Interviewer: What chemical problem does this site on the SPX domain-containing protein from Pooideae pose?

Designer: Its helices mix hydrophobic, polar and charged side chains, so a binder must bury greasy surface without stranding polar groups. All structures and outcomes here are computed predictions, untested by experiment.

Interviewer: The target sequence is: MKFGKWLKRQIEQSLPAWREHFLRYKELKGIVSSAAPPSPAEFVALLEADIDKINAFFIEQEEEFIIRHRELQEAIRRAVEREAAAEVAAIRREMVNFHGEMVLLLNYSSVNYIGLAKILKKYDKRTGAALRLAVVETAVLGQPFFTAEAVSLMVKECEAMMMFPAAAAAASASAGPGEAMAAAAAEQRVFRDTVAALLAMEDVRSGSSTRGRHSLPPLTLPDSDWLRSFQPPSPIPIQTQ

The starting 64-residue minibinder is: MSSERRRRRLRELAEKARRTTPHDHKLGIHYQELLYDIEYGTDEEVEEAAKLFLKVLEEVEKAQ

Co-folded model of the target and the binder:
Amino acid sequence: MKFGKWLKRQIEQSLPAWREHFLRYKELKGIVSSAAPPSPAEFVALLEADIDKINAFFIEQEEEFIIRHRELQEAIRRAVEREAAAEVAAIRREMVNFHGEMVLLLNYSSVNYIGLAKILKKYDKRTGAALRLAVVETAVLGQPFFTAEAVSLMVKECEAMMMFPAAAAAASASAGPGEAMAAAAAEQRVFRDTVAALLAMEDVRSGSSTRGRHSLPPLTLPDSDWLRSFQPPSPIPIQTQ
Amino acid sequence: MSSERRRRRLRELAEKARRTTPHDHKLGIHYQELLYDIEYGTDEEVEEAAKLFLKVLEEVEKAQ
Repeated sequence: MKFGKWLKRQIEQSLPAWREHFLRYKELKGIVSSAAPPSPAEFVALLEADIDKINAFFIEQEEEFIIRHRELQEAIRRAVEREAAAEVAAIRREMVNFHGEMVLLLNYSSVNYIGLAKILKKYDKRTGAALRLAVVETAVLGQPFFTAEAVSLMVKECEAMMMFPAAAAAASASAGPGEAMAAAAAEQRVFRDTVAALLAMEDVRSGSSTRGRHSLPPLTLPDSDWLRSFQPPSPIPIQTQ
Repeated sequence: MSSERRRRRLRELAEKARRTTPHDHKLGIHYQELLYDIEYGTDEEVEEAAKLFLKVLEEVEKAQ
């Protein structure tokens, strides 16, 4: 499947009202493929216009979600304090819907970044420039639509509020932090070793004349066992009062 | 190993690594790009995406 068609399918899975706010990939592709593609500076200026549009839309949605998140947190706290079981159930259904919308906004972030990376690669291949690295590092990595820090935090908090306290306690008791961390570390080592082996085999097939030319350096990882400890209950547990 | 078998194994391992790592949006983005390239990309594109995914995985683990 061509990337443009794949991107169109991702956009179709979003909210209909959001579709016009995605990267204009087809238009950018036409510009890059034209008989006289723009200079690097002209192409960056075109991308910055799309990046600004993407950021403006993302920030607008993020601000609305911050308000809804606060309102839902207050509503569930009060309903639990009043022991209003039917109201708690209704608010949890709203949390599920809100969670889905936040996930769609994270997908909006992902699709637009991947589109930018692909169009920059296409430009660099056509023109011999090296814009992908420069633009990503200077114009994308710090942008709100890419970092998505507030939305990512709200997703985690919403998931924690949707879980039953007994399920959270059972997960902690059944696996113990040390066992879960050890299993995670073992799987990461297998992944690293396999990727390194696959890349080394590809180097041999490419006709490297002398050696295991590339090996990925061993990951010098912090003890990844503690990575599992970052999935605790919400930092602010739901109050029953 | 054939390219198709190698890609299937890589997808399985990337999924395992993603599942066992704390949620990180940046890692999720590069995971999705890697899945695209595994399915539709050249062997060179798969290699590049795998290297980037691994680099970001290391960064997530360092941010402890």

Mutations are in the binder, and the contact partners we name are the target's. What does round one's p.Arg6Pro, p.Leu13Arg and p.Lys26Arg do?

Designer: Originally, Arg6 pairs with Glu202, Leu13 touches Phe191 and Thr194, and Lys26 meets Phe146. Predicted binding is essentially unchanged, so the start remains the baseline, our running best. In a shifted pose, Pro6 touches Met201, Arg13 keeps Thr194 and Arg26 keeps Phe146. New packing of binder Leu10 against Leu198 may offset the lost contacts.

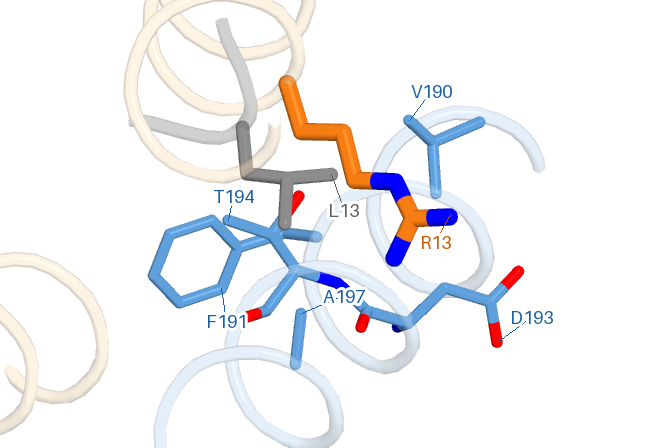
Binder p.Leu13Arg near target Phe191 and Thr194, with the old side chain gray, the new orange and target residues blue. Throughout, dashed lines are the polar contacts of just the one model drawn; some don't hold up in repeat predictions, and the text doesn't count them.

Interviewer: Round two: p.Gln32Arg, p.Tyr40Asn and p.Lys51Glu?

Designer: Gln32 touches Trp6 and Ile114, Tyr40 Met1, and Lys51 Leu199. A large predicted gain makes this the baseline. The pose shifts: Arg32 hydrogen-bonds to Gln10 and Asn107, Asn40 bonds to Met1's backbone, and Glu51 has no steady partner. The added bonds may help, but no mutation is isolated.

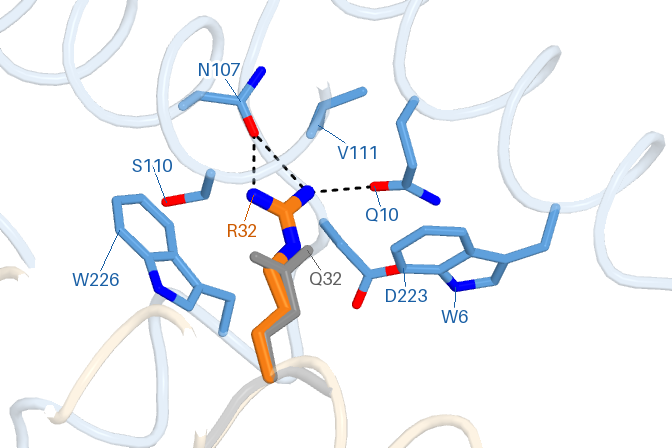
p.Gln32Arg near target Gln10 and Asn107, with the old binder superimposed on the new pose.

Interviewer: What about p.Arg32Gln, p.Glu33Met and p.Tyr36Phe?

Designer: Arg32 makes those bonds, Glu33 pairs with Arg132, and Tyr36 hydrogen-bonds to the Met1 and Phe3 backbone. The calculation strongly disfavors this round. In a different pose, all three retain some packing but lose their polar links. Phenylalanine's lack of a hydroxyl plausibly contributes.

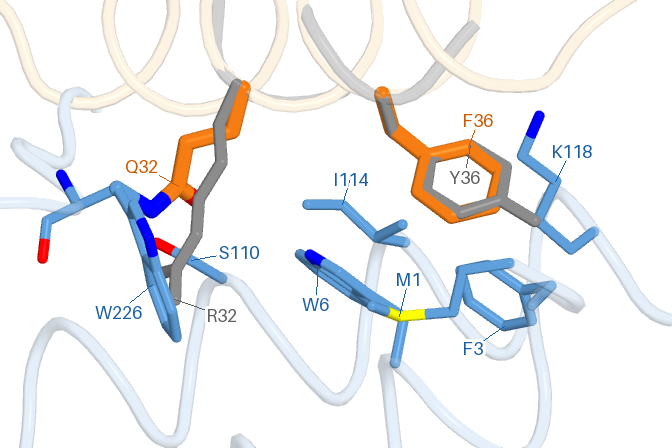
p.Arg32Gln and p.Tyr36Phe near target Phe3 and Ile114, with the old binder superimposed on the new pose.

Interviewer: And p.His23Arg, p.Ile29Val and p.Glu33Phe?

Designer: His23 hydrogen-bonds to Glu159, Ile29 nestles against Ser110, Tyr113 and Phe146, and Glu33 meets Ile114 and Arg132. The predicted loss is large. The pose shifts, with Arg23 pairing with Glu159, Val29 keeping its neighbors and Phe33 trading a salt bridge for packing. Smaller valine may fill its space less well.

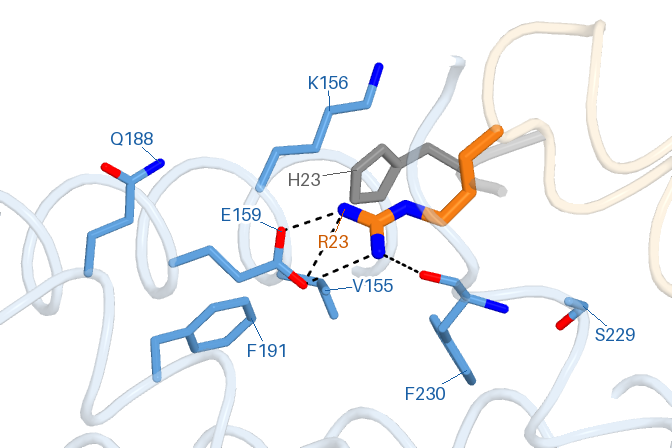
p.His23Arg near target Glu159 and Phe230.

Interviewer: How do p.His23Glu, p.His25Asn and p.Arg32Lys fare?

Designer: His23 bonds to Glu159, His25 to Ser109, and Arg32 to Gln10 and Asn107. The set is predicted to diminish binding sharply. The binder cannot be placed reliably, so repulsion between binder Glu23 and Glu159 is only a guess.

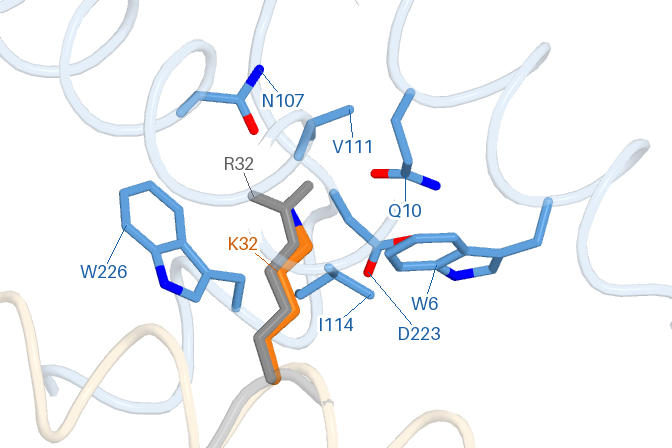
p.Arg32Lys near target Gln10 and Asn107, overlaid on the earlier pose.

Interviewer: Round six: p.His25Gln, p.Lys26Arg and p.Tyr31Trp?

Designer: His25 contacts Leu106, Ser109 and Ala148, Lys26 touches Phe146, and Tyr31 touches Ser229. This is heavily disfavored by the calculation, leaving no dependable pose. Losing histidine's combination of ring packing and hydrogen bonding may matter.

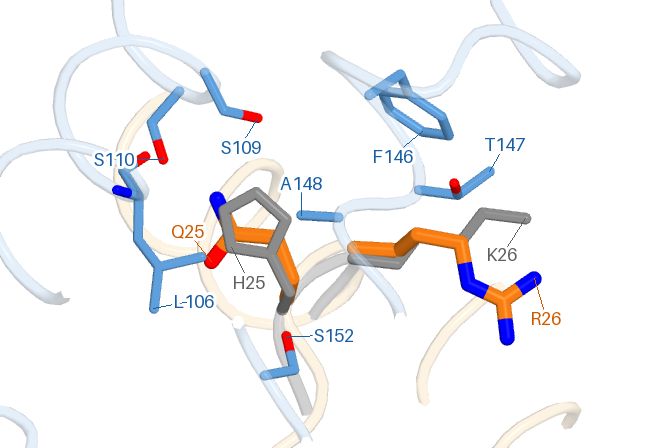
p.His25Gln and p.Lys26Arg near target Ser109 and Phe146, overlaid on the earlier pose.

Interviewer: What about p.Arg5Glu, p.Thr21Tyr and p.Arg32Gln?

Designer: Arg5 and Thr21 lack steady partners, while Arg32 bonds to Gln10 and Asn107. The trio is predicted to boost binding and becomes the baseline. After a pose shift, Gln32 hydrogen-bonds to Asn107 and Ser110 and touches Trp6 and Ile114. Glutamine may suit this mixed patch, though binder Glu5 and Tyr21 could contribute despite making no lasting contact.

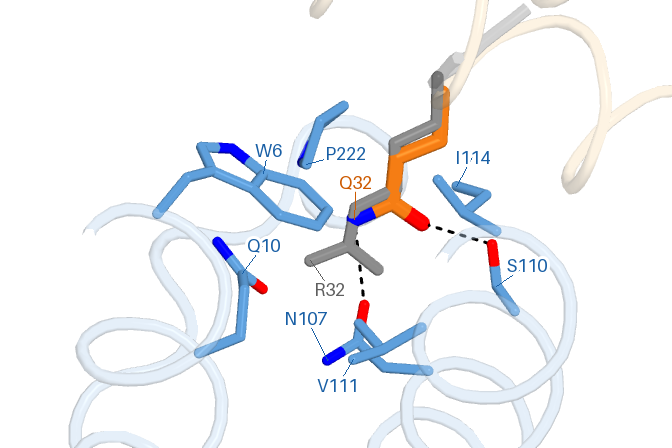
p.Arg32Gln near target Asn107 and Ser110.

Interviewer: And p.Arg18Met, p.Gln32Phe and p.Glu33Arg?

Designer: Arg18 grazes Asp223, Gln32 occupies that patch, and Glu33 rests against Ile114. A large predicted loss follows. The placement is uncertain, but the bulky ring might crowd the patch.

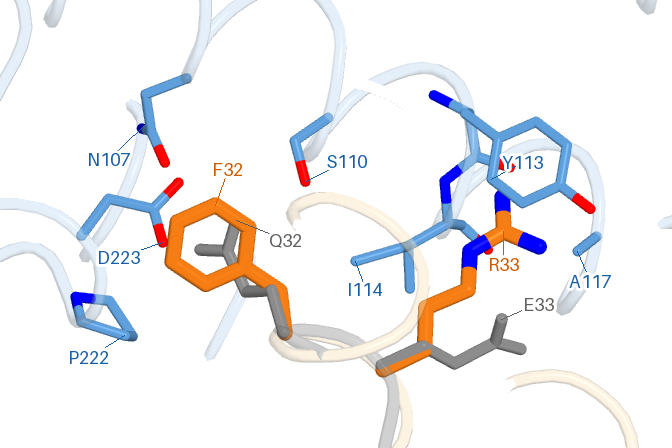
p.Gln32Phe and p.Glu33Arg near target Ser110 and Ile114, overlaid on the earlier pose.

Interviewer: Round nine: p.Lys26Gln, p.Glu48Lys and p.Leu52Val?

Designer: Lys26 meets Phe146, Glu48 forms a salt bridge with Lys121, and Leu52 brushes Tyr113 and Arg132. The calculation strongly disfavors the combination. The binder sits differently, with Gln26 retaining Phe146 but Lys48 and Val52 disengaged. Reversing the charge facing target Lys121 is a likely cost.

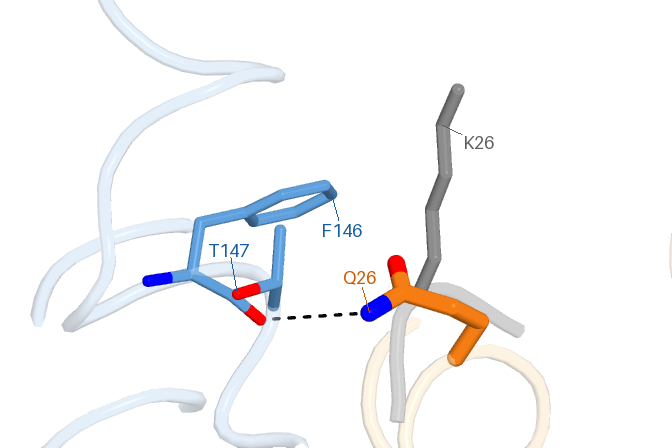
p.Lys26Gln near target Phe146 and Thr147.

Interviewer: How about p.Arg18Lys, p.His23Tyr and p.Glu45Asp?

Designer: Arg18 skims Asp223, His23 contacts Lys156 and Glu159, and Glu45 just reaches Lys121. Predicted binding holds level, and the baseline stays. Lys18 has no steady partner, Asp45 pairs with Lys121, and Tyr23 keeps the Glu159 hydrogen bond while adding Val155. Tyrosine apparently can do histidine's job here.

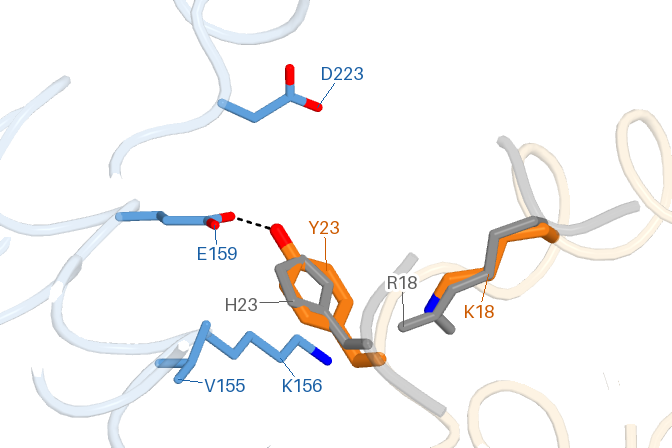
p.His23Tyr and p.Arg18Lys near target Glu159 and Asp223.

Interviewer: And p.His23Asp, p.Glu33Tyr and p.Asp37Met?

Designer: His23 bonds to Glu159, Glu33 touches Ile114, and Asp37 pairs with Lys118. These mutations are predicted to diminish binding greatly. Without a trustworthy pose, I can only suspect the removed salt bridge and an acid facing target Glu159.

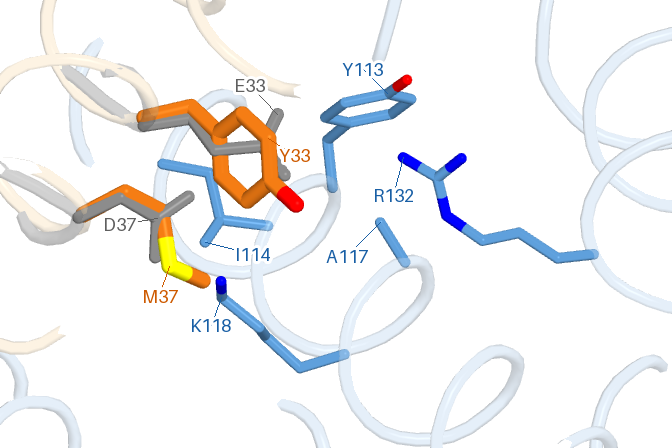
p.Glu33Tyr and p.Asp37Met near target Ile114 and Lys118, overlaid on the earlier pose.

Interviewer: Round twelve: p.Ile29Asp, p.Gln32Trp and p.Asp37Glu?

Designer: Ile29 lies against Tyr113 and Phe146, Gln32 bonds to Asn107 and Ser110, and Asp37 pairs with Lys118. The predicted loss is steep. No reliable arrangement emerges, but burying aspartate among aromatic rings would probably be costly.

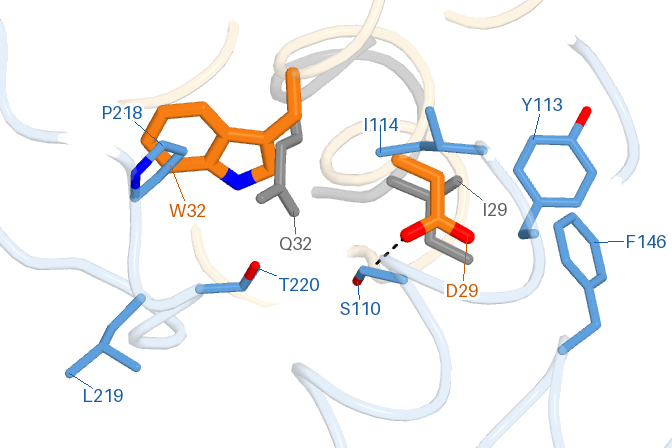
p.Gln32Trp and p.Ile29Asp near target Ser110, Tyr113 and Phe146.

Interviewer: What of p.Arg18Lys, p.Lys26Arg and p.Tyr36Met?

Designer: Arg18 grazes Asp223, Lys26 meets Phe146, and Tyr36 touches Phe3, Trp6 and Lys118 besides making its backbone bonds. This round is strongly disfavored by the calculation. Lys18 pairs with Asp223 and Arg26 keeps Phe146, but Met36 loses Lys118 and the backbone bonds, and binder Gln32 loses its Ser110 bond. Again, the missing tyrosine looks important.

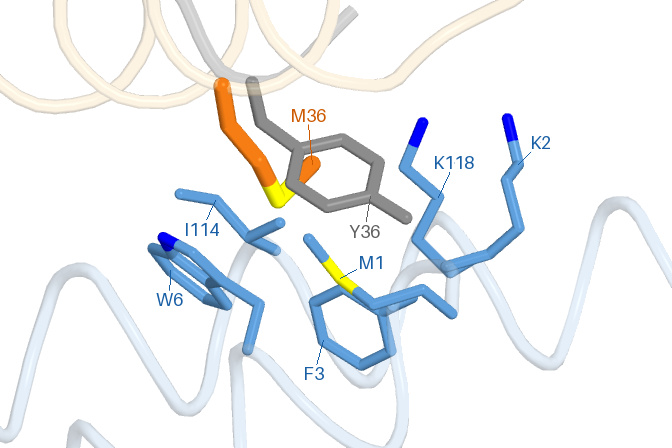
p.Tyr36Met near target Met1, Phe3 and Trp6.

Interviewer: And p.Gln32Met, p.Leu35Glu and p.Asn40Asp?

Designer: Gln32 bonds to Asn107 and Ser110, Leu35 lacks a regular partner, and Asn40 bonds to Met1's backbone. The calculation shows little difference, so the baseline stands. Asp40 keeps that bond, Glu35 stays free, and Met32 lies against Trp6, Ser110 and Ile114, perhaps replacing hydrogen bonds with flexible packing.

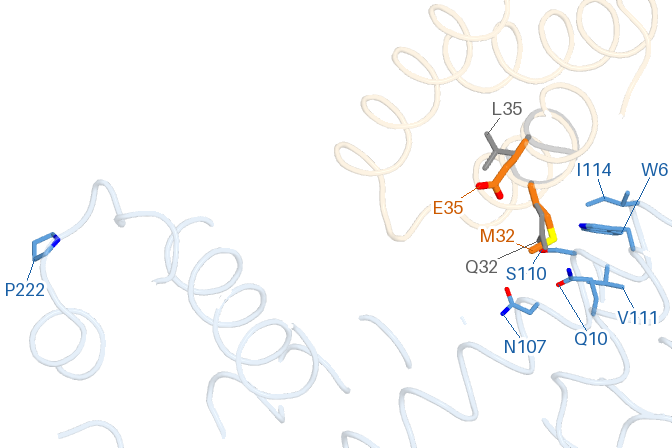
p.Gln32Met and p.Leu35Glu with target Trp6, Ser110 and Ile114.

Interviewer: Round fifteen: p.Gln32Tyr, p.Asp37Leu and p.Asn40Glu?

Designer: Gln32 engages Asn107 and Ser110, Asp37 Lys118, and Asn40 Met1. The result is a large predicted loss. Contacts cannot be assigned, though a bulky ring and a lost salt bridge are plausible causes.

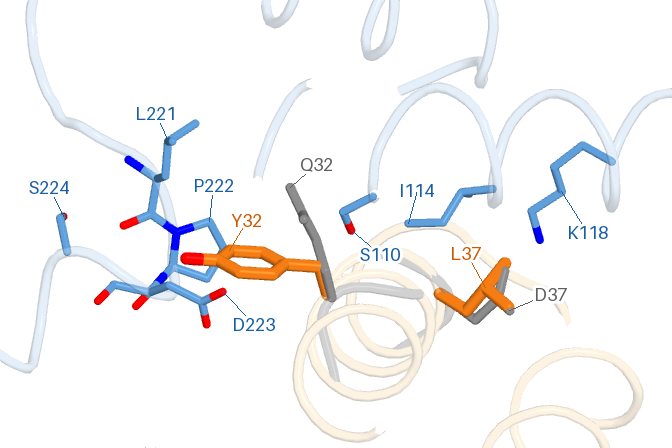
p.Gln32Tyr and p.Asp37Leu near target Ser110 and Lys118, overlaid on the earlier pose.

Interviewer: How do p.His23Asn, p.Lys26Ala and p.Asn40Tyr fare?

Designer: His23 contacts Lys156 and Glu159, Lys26 Phe146, and Asn40 Met1. They are predicted to diminish binding markedly. The pose shifts and Asn23 still bonds to Glu159, but Ala26 swaps Phe146 for Phe191, Tyr40 loses the backbone bond, and binder Gln32 loses its Ser110 bond. These losses may add up.

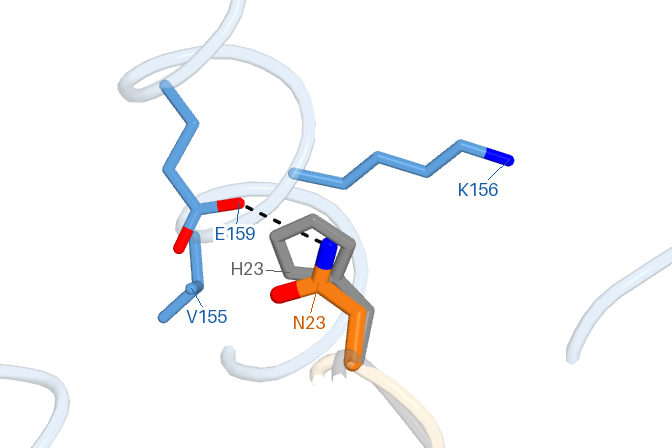
p.His23Asn near target Lys156 and Glu159, with the old binder superimposed on the new pose.

Interviewer: And p.Ile29Val, p.Glu48Lys and p.Leu52Glu?

Designer: Ile29 touches Ser110, Tyr113 and Phe146, Glu48 pairs with Lys121, and Leu52 brushes Tyr113 and Arg132. The calculation heavily disfavors them. In a shifted pose, Val29 keeps its partners and Glu52 pairs with Arg132, but Lys48 sits near that same arginine. Repulsion and the lost Lys121 bridge may outweigh the new pair.

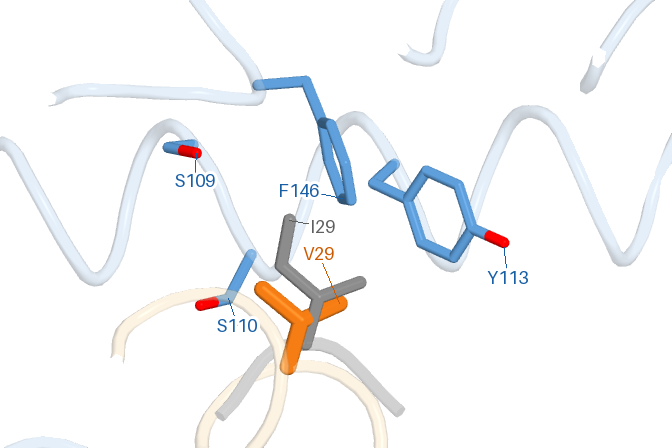
p.Ile29Val near target Tyr113 and Phe146.

Interviewer: What about p.His23Glu, p.Glu33Trp and p.Leu52Arg?

Designer: His23 bonds to Glu159, Glu33 touches Ile114, and Leu52 skims Tyr113 and Arg132. There is a predicted loss. Trp33 covers Tyr113, Ile114 and Ala117, but Glu23 loses the bond, Arg52 faces Arg132, and binder His30 leaves Tyr113. Extra packing seemingly cannot compensate for mismatched charges.

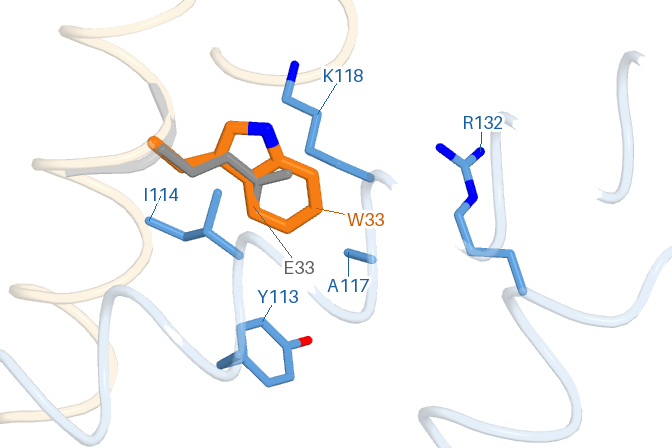
p.Glu33Trp near target Tyr113, Ile114 and Ala117.

Interviewer: Which design ranks highest overall?

Designer: Round seven's, a large predicted gain over the start, with a confidently modelled interface. It carries p.Arg5Glu, p.Thr21Tyr, p.Tyr40Asn and p.Lys51Glu: MSSEERRRRLRELAEKARRTYPHDHKLGIHYQELLYDIENGTDEEVEEAAELFLKVLEEVEKAQ

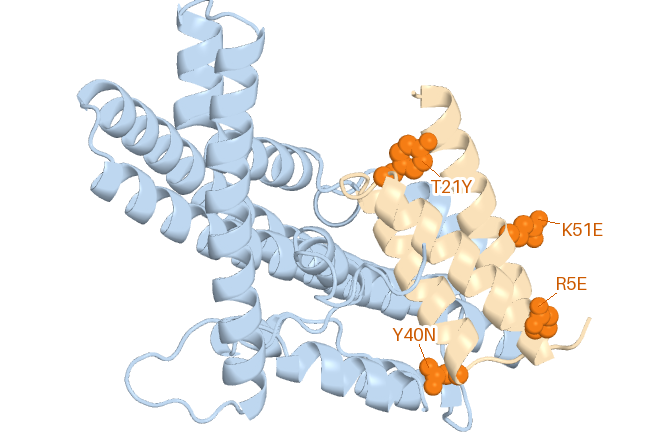
The final complex, with the target pale blue, the binder pale orange and side chains differing from the start as orange spheres.

Interviewer: What does this target want from a binder?

Designer: The predictions favor an interface carried by the binder's second helix: His25 bonding to Ser109, Lys26 and Ile29 against Phe146, Tyr36 offering both ring and hydroxyl to the target's amino terminus, and a short polar residue at 40 for Met1's backbone. They favor acids at binder positions 37 and 48 facing Lys118 and Lys121, histidine or tyrosine at 23 facing Glu159, and flexible glutamine or methionine at 32.

Disfavored designs include those with aromatics at 32 or 33, acids at 23 or 29, valine at 29, or lysine at 48. Because the mutations come in groups, each preference remains an inference.